# Tuning a nanobody against MqsR

A lone glycine sits in a loop amid an otherwise helical binding site on MqsR, a bacterial mRNA interferase. Elsewhere in the site, glutamates and other polar residues surround a nonpolar patch that includes a methionine and a leucine.

Target sequence: MEKNKPHCPLQRVKELISEGRFNMTKTATASAAALDFTEEAVMQELLALNRGEFYKSMTTYNNHKVWQDVYRHASAVGMLYVKLTVIEDVLLVSFKELKNDLS

Starting nanobody: QVKLQESGGGLVQPGGSLRLSCASSVPVSSLVVTGWYRQAPGKQRELVAGITGGGTTYYADSVKGRFTISRDDAKNTVFLQMNSLTTEDTAVYYCNALRYSGGRFTVYWGQGTQVTVSS

Backbone model:
């Protein structure tokens, strides 16, 4: 399922990140490292997200009750596809180069 | 250990201004983020503003346009300039910092400084 409104307000995401309440999936970690981002640099990019970069919110294939917010983020290294969810803490699910065929 | 010391709180009339300072025991540029939270009586602590080690700033919606976060790297100090204050801004303001070292994140908090906006 998809919707055009963030499931978690960006201000709340930044609150959690600034309190160190942040994790990355193995996939997001590997993708970020391939772009030469340390975990610290990833967190700084997430703190730099703006509301206008929000693209969509979507449920996971395996769990229709878990919403993930997607941002198309302009960074110094180019456009990034950023996908995150908030259960208790922020979980970064995707952090990769935005390509024309990504949705 | 990172030590944070706030100063600059006080009593101010609505429409007035205050400038808060947060002196850090380490360079602010070495921290993932340094920022300000506030907590009013009976309310949850909320984010006010932050500045990353790289210099990117962000603000809560309720303060955007009225508050400005900045830093002086030579003094290891972060400032919060608060303009156009209202009674809704009355709270204890806490400096916080997030440090990444040794593969882990650690959060540090100051003791807080009271800001009271009252006629």
């Amino acid at each position: 399922m998809e919707k055009n409104k963030p499931h978690c307000p960006l201000q709340r995401v930044k609150e959690l990140i600034s309190e160190g309440r942040f994790n990355m999936t193995k996939t997001a970690t590997a993708s970020a490292a391939a772009l030469d981002f340390t975990e610290e640099a990833v967190m700084q990019e997430l703190l730099a997200l703006n509301r206008g970069e929000f693209y969509k919110s979507m449920t996971t294939y395996n769990n229709h009750k878990v919403w993930q917010d997607v941002y198309r983020h302009a960074s110094a290294v180019g456009m990034l596809y950023v996908k995150l969810t908030v259960i208790e803490d922020v979980l970064l699910v995707s952090f990769k180069e935005l390509k024309n065929d990504l949705s | 250990q990172v030590k944070l010391q706030e100063s600059g709180g006080g009593l101010v009339q609505p429409g007035g201004s205050l400038r808060l300072s947060c002196a850090s025991s380490v360079p602010v540029s070495s921290l993932v983020v340094t920022g300000w939270y506030r907590q009013a009586p009976g309310k949850q602590r909320e984010l006010v503003a932050g500045i990353t080690g790289g210099g990117t700033t962000y603000y809560a919606d309720s303060v955007k346009g009225r508050f400005t976060i900045s830093r002086d790297d030579a003094k290891n100090t972060v400032f919060l300039q608060m303009n156009s204050l209202t009674t809704e801004d009355t709270a204890v303001y806490y400096c916080n910092a997030l440090r990444y070292s040794g593969g882990r994140f650690t959060v540090y908090w100051g003791q807080g400084t009271q800001v009271t906006v009252s006629s």

Residues are numbered sequentially along each chain, not by an antibody scheme. Every structure and effect described here is computed, and none has been confirmed by experiment.

The starting binder engages the target through its three complementarity-determining regions (CDRs) and its framework. Framework Y37 hydrogen-bonds to target E15, S18 and E19, while framework D61 forms a salt bridge with target R51. Each trial mutates the reference, the best design so far, and is compared with it.

## Trial 1: L98→E and Y100→H

In CDR3, L98 rests against target G20 and Y100 against target E40. With both replaced, predicted affinity falls sharply, and the model cannot place the binder reliably. A glutamate near target E19 may be repelled, but the two mutations cannot be judged separately.

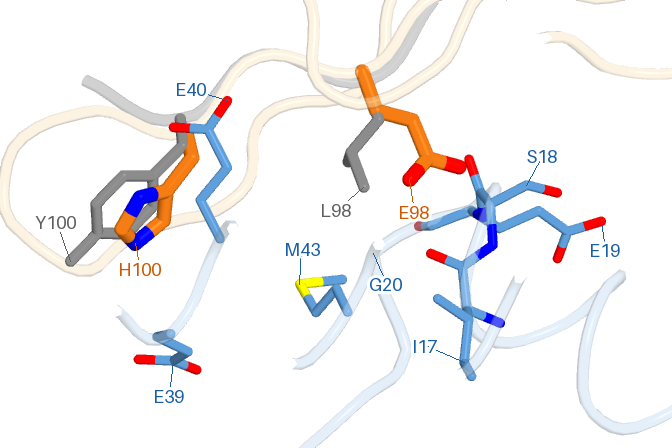
L98→E and Y100→H are overlaid on the reference pose, with old side chains gray, new ones orange, and target residues, including E19, G20 and E40, blue. Only one of the repeated predictions is pictured each time, with dashes for its possible hydrogen bonds; some don't hold up in repeat predictions, and the text doesn't count them.

## Trial 2: G53→S and N96→S

G53 in CDR2 only grazes target Q44, as N96 in CDR3 does target S18. The variant comes out ahead in the prediction and becomes the reference. S53 hydrogen-bonds to target E40 and Q44, S96 has no stable contact, and binder V33 and Y100 lose some packing. The new hydrogen bonds are a plausible cause, although S96 may contribute indirectly.

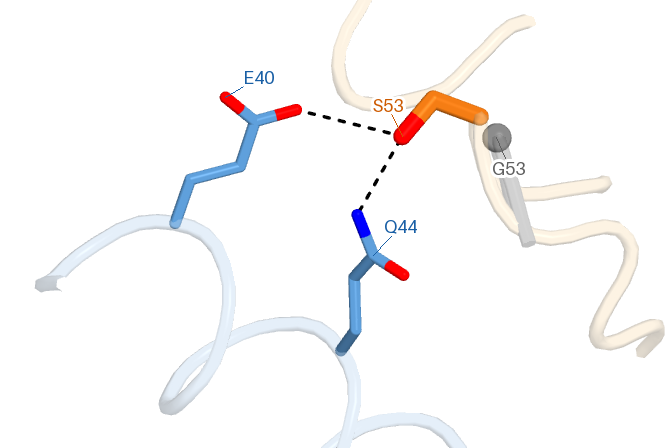
G53→S is shown with target E40 and Q44.

## Trial 3: L98→S

Binder L98, which now lies against target E19 and G20, is mutated alone. By the model, the variant is far less likely to bind. Serine hydrogen-bonds to the backbone of target S18, but binder Y37 loses its bond to the target E15 backbone, and binder Y100 takes over from F105 at target E39. A small polar group apparently cannot replace leucine's nonpolar cover over the glycine.

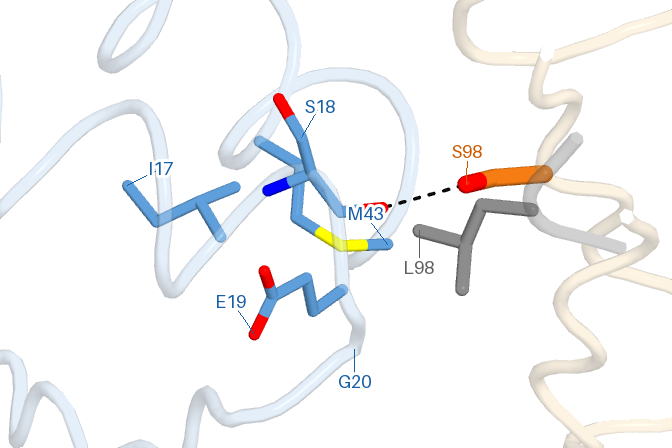
L98→S is shown with target S18, E19 and G20.

## Trial 4: Y58→I and L98→R

Y58 in CDR2 lies across target K14 and L47 and hydrogen-bonds to target S18, while L98 covers target E19 and G20. The double mutant falls far behind in the prediction, with no dependable pose. Losing leucine could be enough to explain this, so the effect of I58 is unknown.

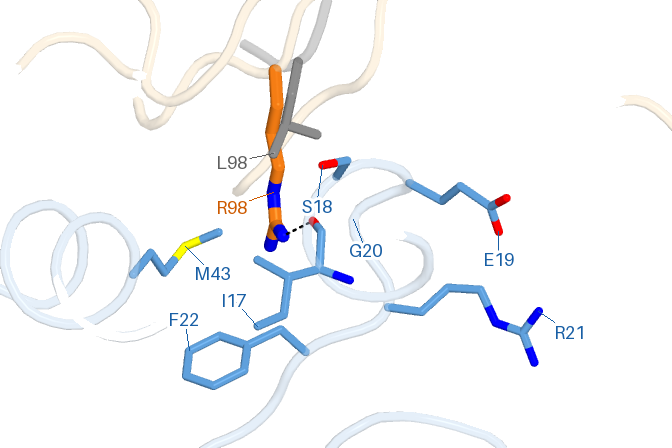
L98→R is shown with target E19, G20 and R21.

## Trial 5: T56→S

T56 in CDR2 sits against target A48. Removing its methyl group lowers predicted affinity. Serine scarcely reaches that alanine, which suggests that this small nonpolar contact matters, even though binder V33 regains contact with target S18.

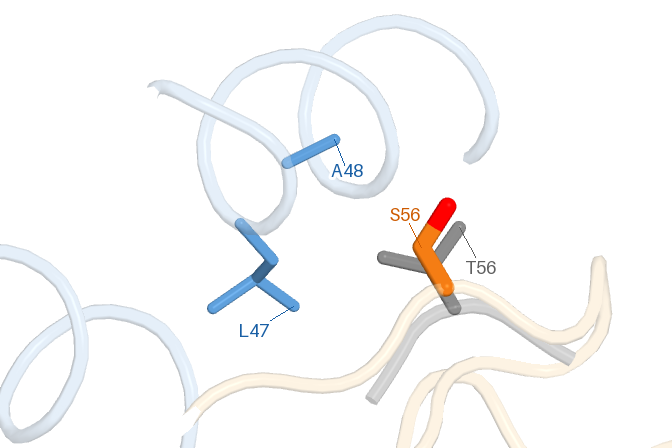
T56→S is shown with target L47 and A48.

## Trial 6: T52→W, G54→R and L98→Q

In CDR2, T52 contacts target Q44 and L47, and G54 brushes Q44. In CDR3, L98 meets target E19 and G20. Modelled affinity drops steeply, and no reliable complex emerges. Two bulky residues could crowd CDR2, but the loss of leucine confounds that reading.

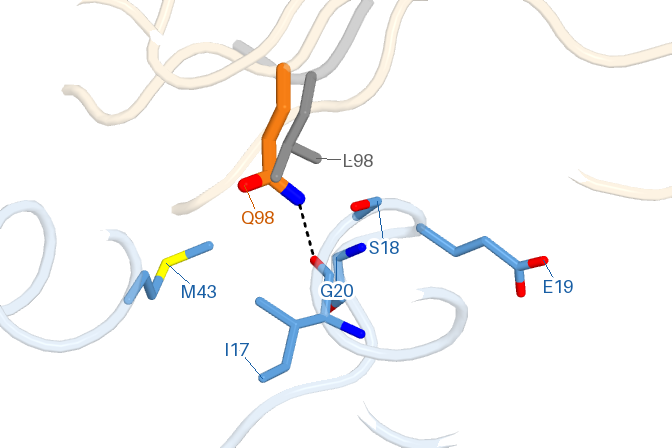
L98→Q is shown with target E19, G20 and M43.

## Trial 7: G54→S and L98→Y

Binder G54 skims target Q44, and L98 lies over target E19 and G20. This pair comes out far behind in the prediction, leaving the binding geometry unresolved. Tyrosine may be too large for leucine's place, although S54 could share the blame.

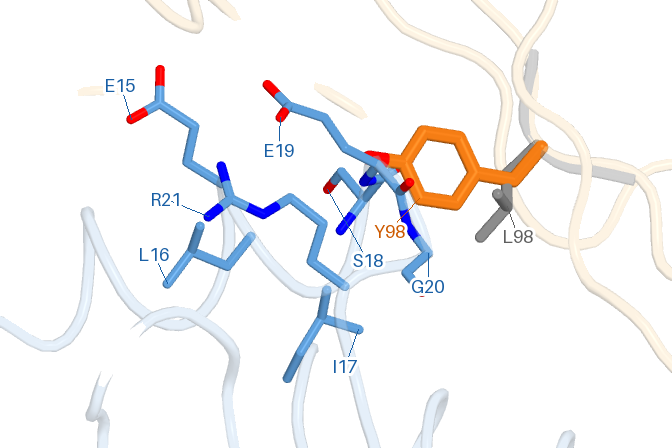
L98→Y is overlaid on the reference pose near target S18, E19 and G20.

## Trial 8: L31→S

L31 in CDR1 makes no lasting contact with the target. Predicted affinity is essentially unchanged, and the mutation is not kept. Serine makes no lasting contact either, which probably explains the tolerance.

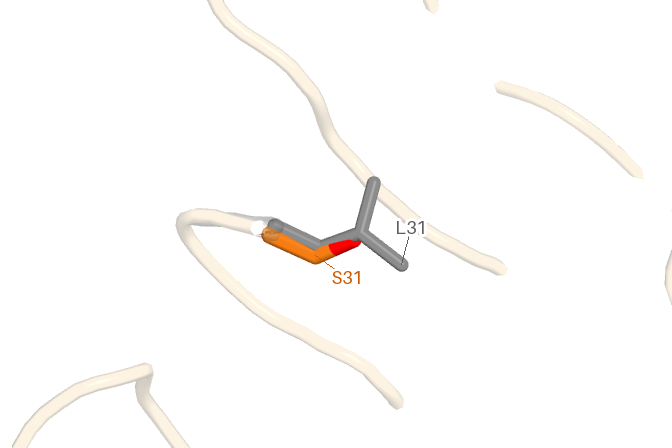
L31→S is shown with no target residue close enough to draw.

## Trial 9: G54→I and Y100→D

Binder G54 and Y100 make only glancing contact with target Q44 and E39, respectively. The model rates the variant far less likely to bind and finds no convincing pose. With no contacts to inspect, the cause remains unclear.

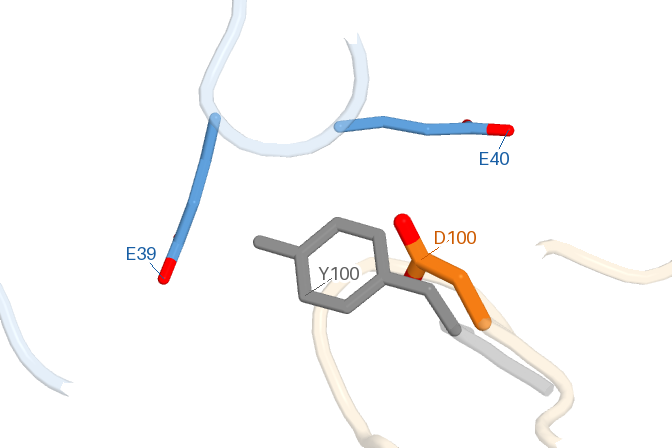
Y100→D is overlaid on the reference pose near target E39 and E40.

## Trial 10: T56→S, S96→N and S101→Y

Binder T56 meets target A48, whereas S96 and S101 in CDR3 have no stable target partners. A large fall in predicted affinity follows. S56 and N96 only graze target A48 and S18, and Y101 finds no partner. Binder T52 also slips off target Q44, and L98 off target G20. Since T56→S alone costs less, the CDR3 mutations probably add to the damage.

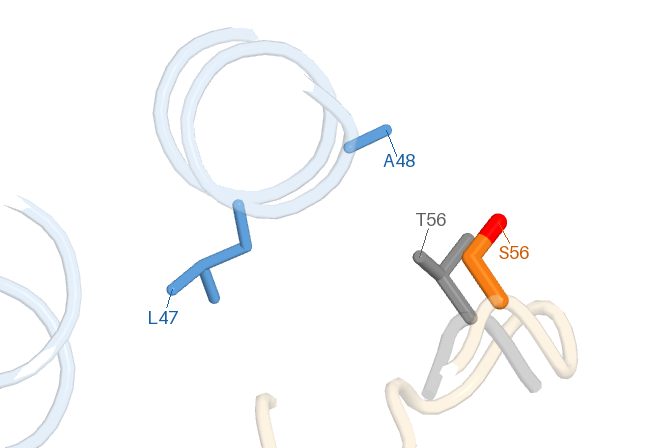
T56→S is shown beside target L47 and A48.

## Trial 11: V33→Y, L98→T and Y100→K

V33 in CDR1 lightly touches target S18 and L47, L98 covers target E19 and G20, and Y100 brushes target E39. The variant lands far behind in the prediction. It docks differently, with Y33 on target V77 and G78, T98 on target A76, and K100 in a salt bridge with target D36. These contacts seem a poor exchange for the original ones.

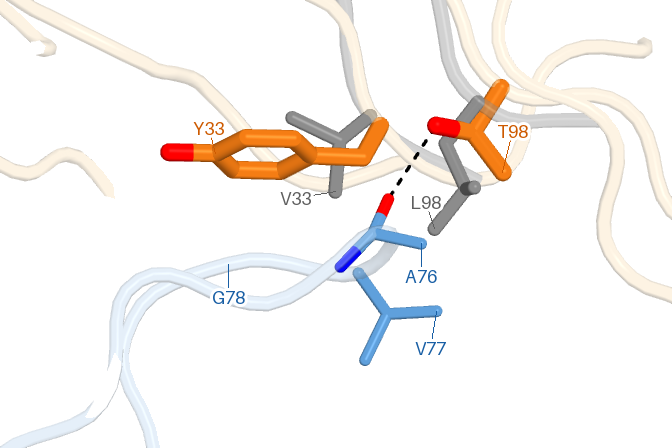
L98→T and V33→Y are shown with target A76, V77 and G78, with the reference binder overlaid on the new pose.

## Trial 12: S53→A, G54→T and Y58→E

In CDR2, S53 hydrogen-bonds to target E40 and Q44, G54 grazes Q44, and Y58 engages target K14, S18 and L47. Computed affinity falls a long way, and the pose becomes uncertain. Losing both the serine hydroxyl and the aromatic ring plausibly strips this loop of its anchors.

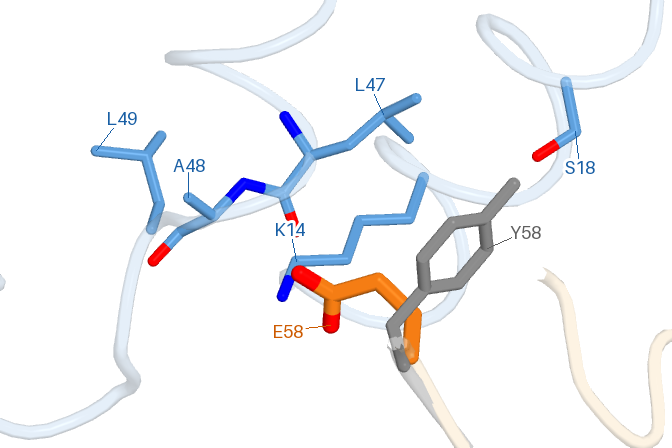
Y58→E is overlaid on the reference pose near target K14, S18 and L47.

## Trial 13: Y58→F

Binder Y58 lays its ring on target K14 and L47 and hydrogen-bonds to target S18. Without the hydroxyl, predicted affinity rises, and this variant becomes the reference. F58 keeps the ring contacts. Binder V33 gains packing against target S18 and L47, and L98 against S18, although T52 loses target Q44. Removing the hydroxyl may let the nonpolar side chains settle closer.

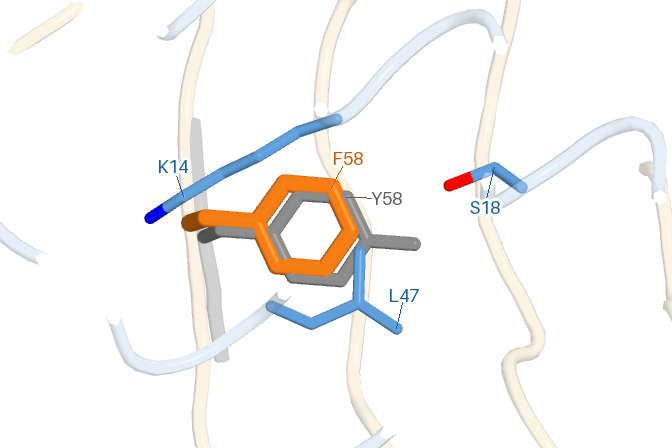
Y58→F is shown with target K14, S18 and L47.

## Trial 14: S53→A and F105→Y

Binder S53 hydrogen-bonds to target Q44, and F105 in CDR3 nestles against target G20, E39 and M43. Binding becomes much less likely, by the model. The binder shifts to another pose, where A53 has no stable partner and Y105 meets target D36, F37, T38 and V77. Either the lost hydrogen bond or the added hydroxyl could disfavor the original arrangement.

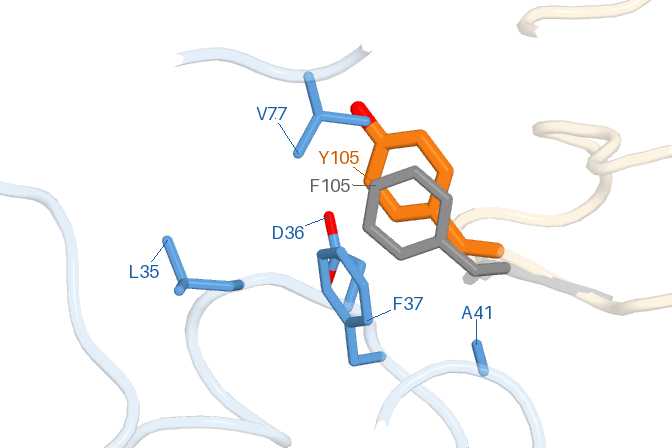
F105→Y is shown with target D36, F37 and V77, with the reference binder overlaid on the new pose.

## Trial 15: L31→S, G54→I and Y100→D

Binder L31 has no stable contact, G54 skims target Q44, and Y100 now rests on target E40. The combination comes out ahead in the prediction, and all three mutations enter the reference. I54 presses against target Q44, which binder T52 also regains. S31 remains free, and D100 lies near the like charge of target E40.

Better packing may outweigh that repulsion, but no mutation can be credited alone. G54→I and Y100→D fare badly together in trial 9, so their effect appears to depend on F58, S31 or both. The contacts do not show why.

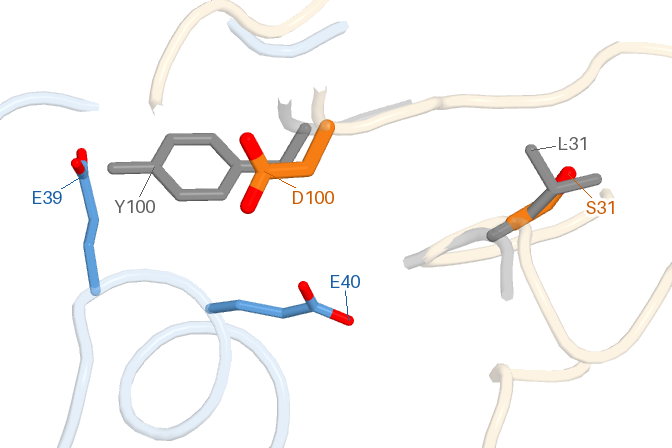
Y100→D and L31→S are shown with target E39 and E40.

## Trial 16: F58→M, F105→Q and V107→T

Binder F58 contacts target K14 and L47. In CDR3, F105 contacts target E39 and M43, and V107 contacts target E19. Predicted affinity plunges, and the model settles on no clear pose. Removing two rings while making CDR3 more polar probably sacrifices too much packing.

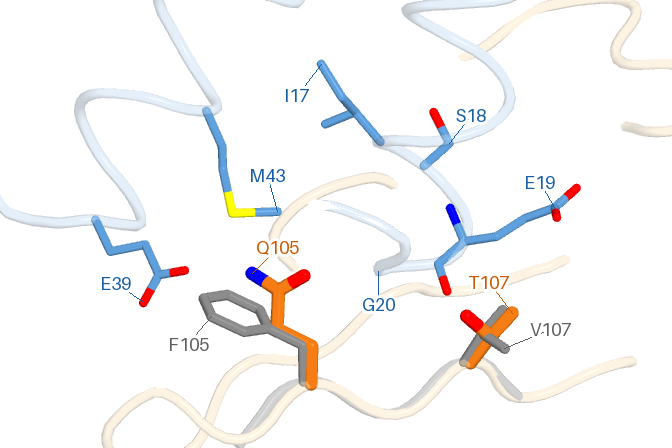
F105→Q and V107→T are overlaid on the reference pose near target E19, E39 and M43.

## Trial 17: F58→Y, S96→N and G102→R

Binder F58 lies on target K14 and L47, while S96 and G102 in CDR3 lack stable target contacts. The variant trails far behind in the prediction and cannot be placed with confidence. Restoring tyrosine reverses an earlier gain, but the starting design docks with both Y58 and N96, so R102 or the changed background may also matter.

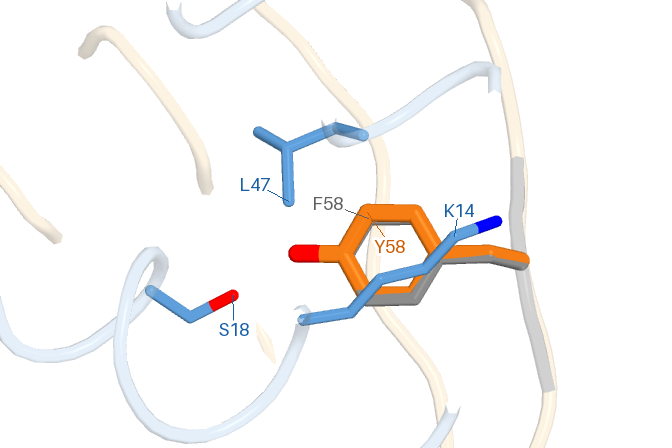
F58→Y is overlaid on the reference pose near target K14, S18 and L47.

## What MqsR asks of a binder

The best design comes from trial 15 and carries L31→S, G53→S, G54→I, Y58→F, N96→S and Y100→D. Its predicted affinity is far above that of the start, and its interface is modelled with confidence.

Final nanobody: QVKLQESGGGLVQPGGSLRLSCASSVPVSSSVVTGWYRQAPGKQRELVAGITSIGTTFYADSVKGRFTISRDDAKNTVFLQMNSLTTEDTAVYYCSALRDSGGRFTVYWGQGTQVTVSS

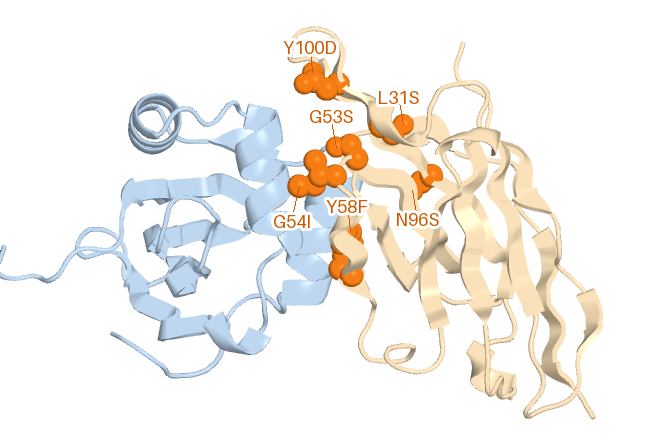
The final complex shows the target in pale blue and the binder in pale orange, with side chains that differ from the start as orange spheres.

The predictions favor leucine at binder position 98, over target G20. Every variant that replaces it falls far behind, although only serine is tested alone. They also favor phenylalanine over tyrosine at position 58, against target K14 and L47, and threonine over serine at position 56, against target A48.

Evidence from combined mutations supports surrounding target Q44 with hydrogen bonds from binder T52 and S53 and, in a suitable background, packing from I54. It also supports keeping binder F105 against target E39 and M43, and V107 against target E19. Framework Y37, L47 and D61 supply further polar contacts, but their importance is untested.

The changes to avoid, by the model, are those that trade well-fitted nonpolar side chains for polar or charged ones, even when a new hydrogen bond results. Binder D100 is tolerated beside target E40 in the final combination, but that is no evidence that this acidic surface favors more negative charge.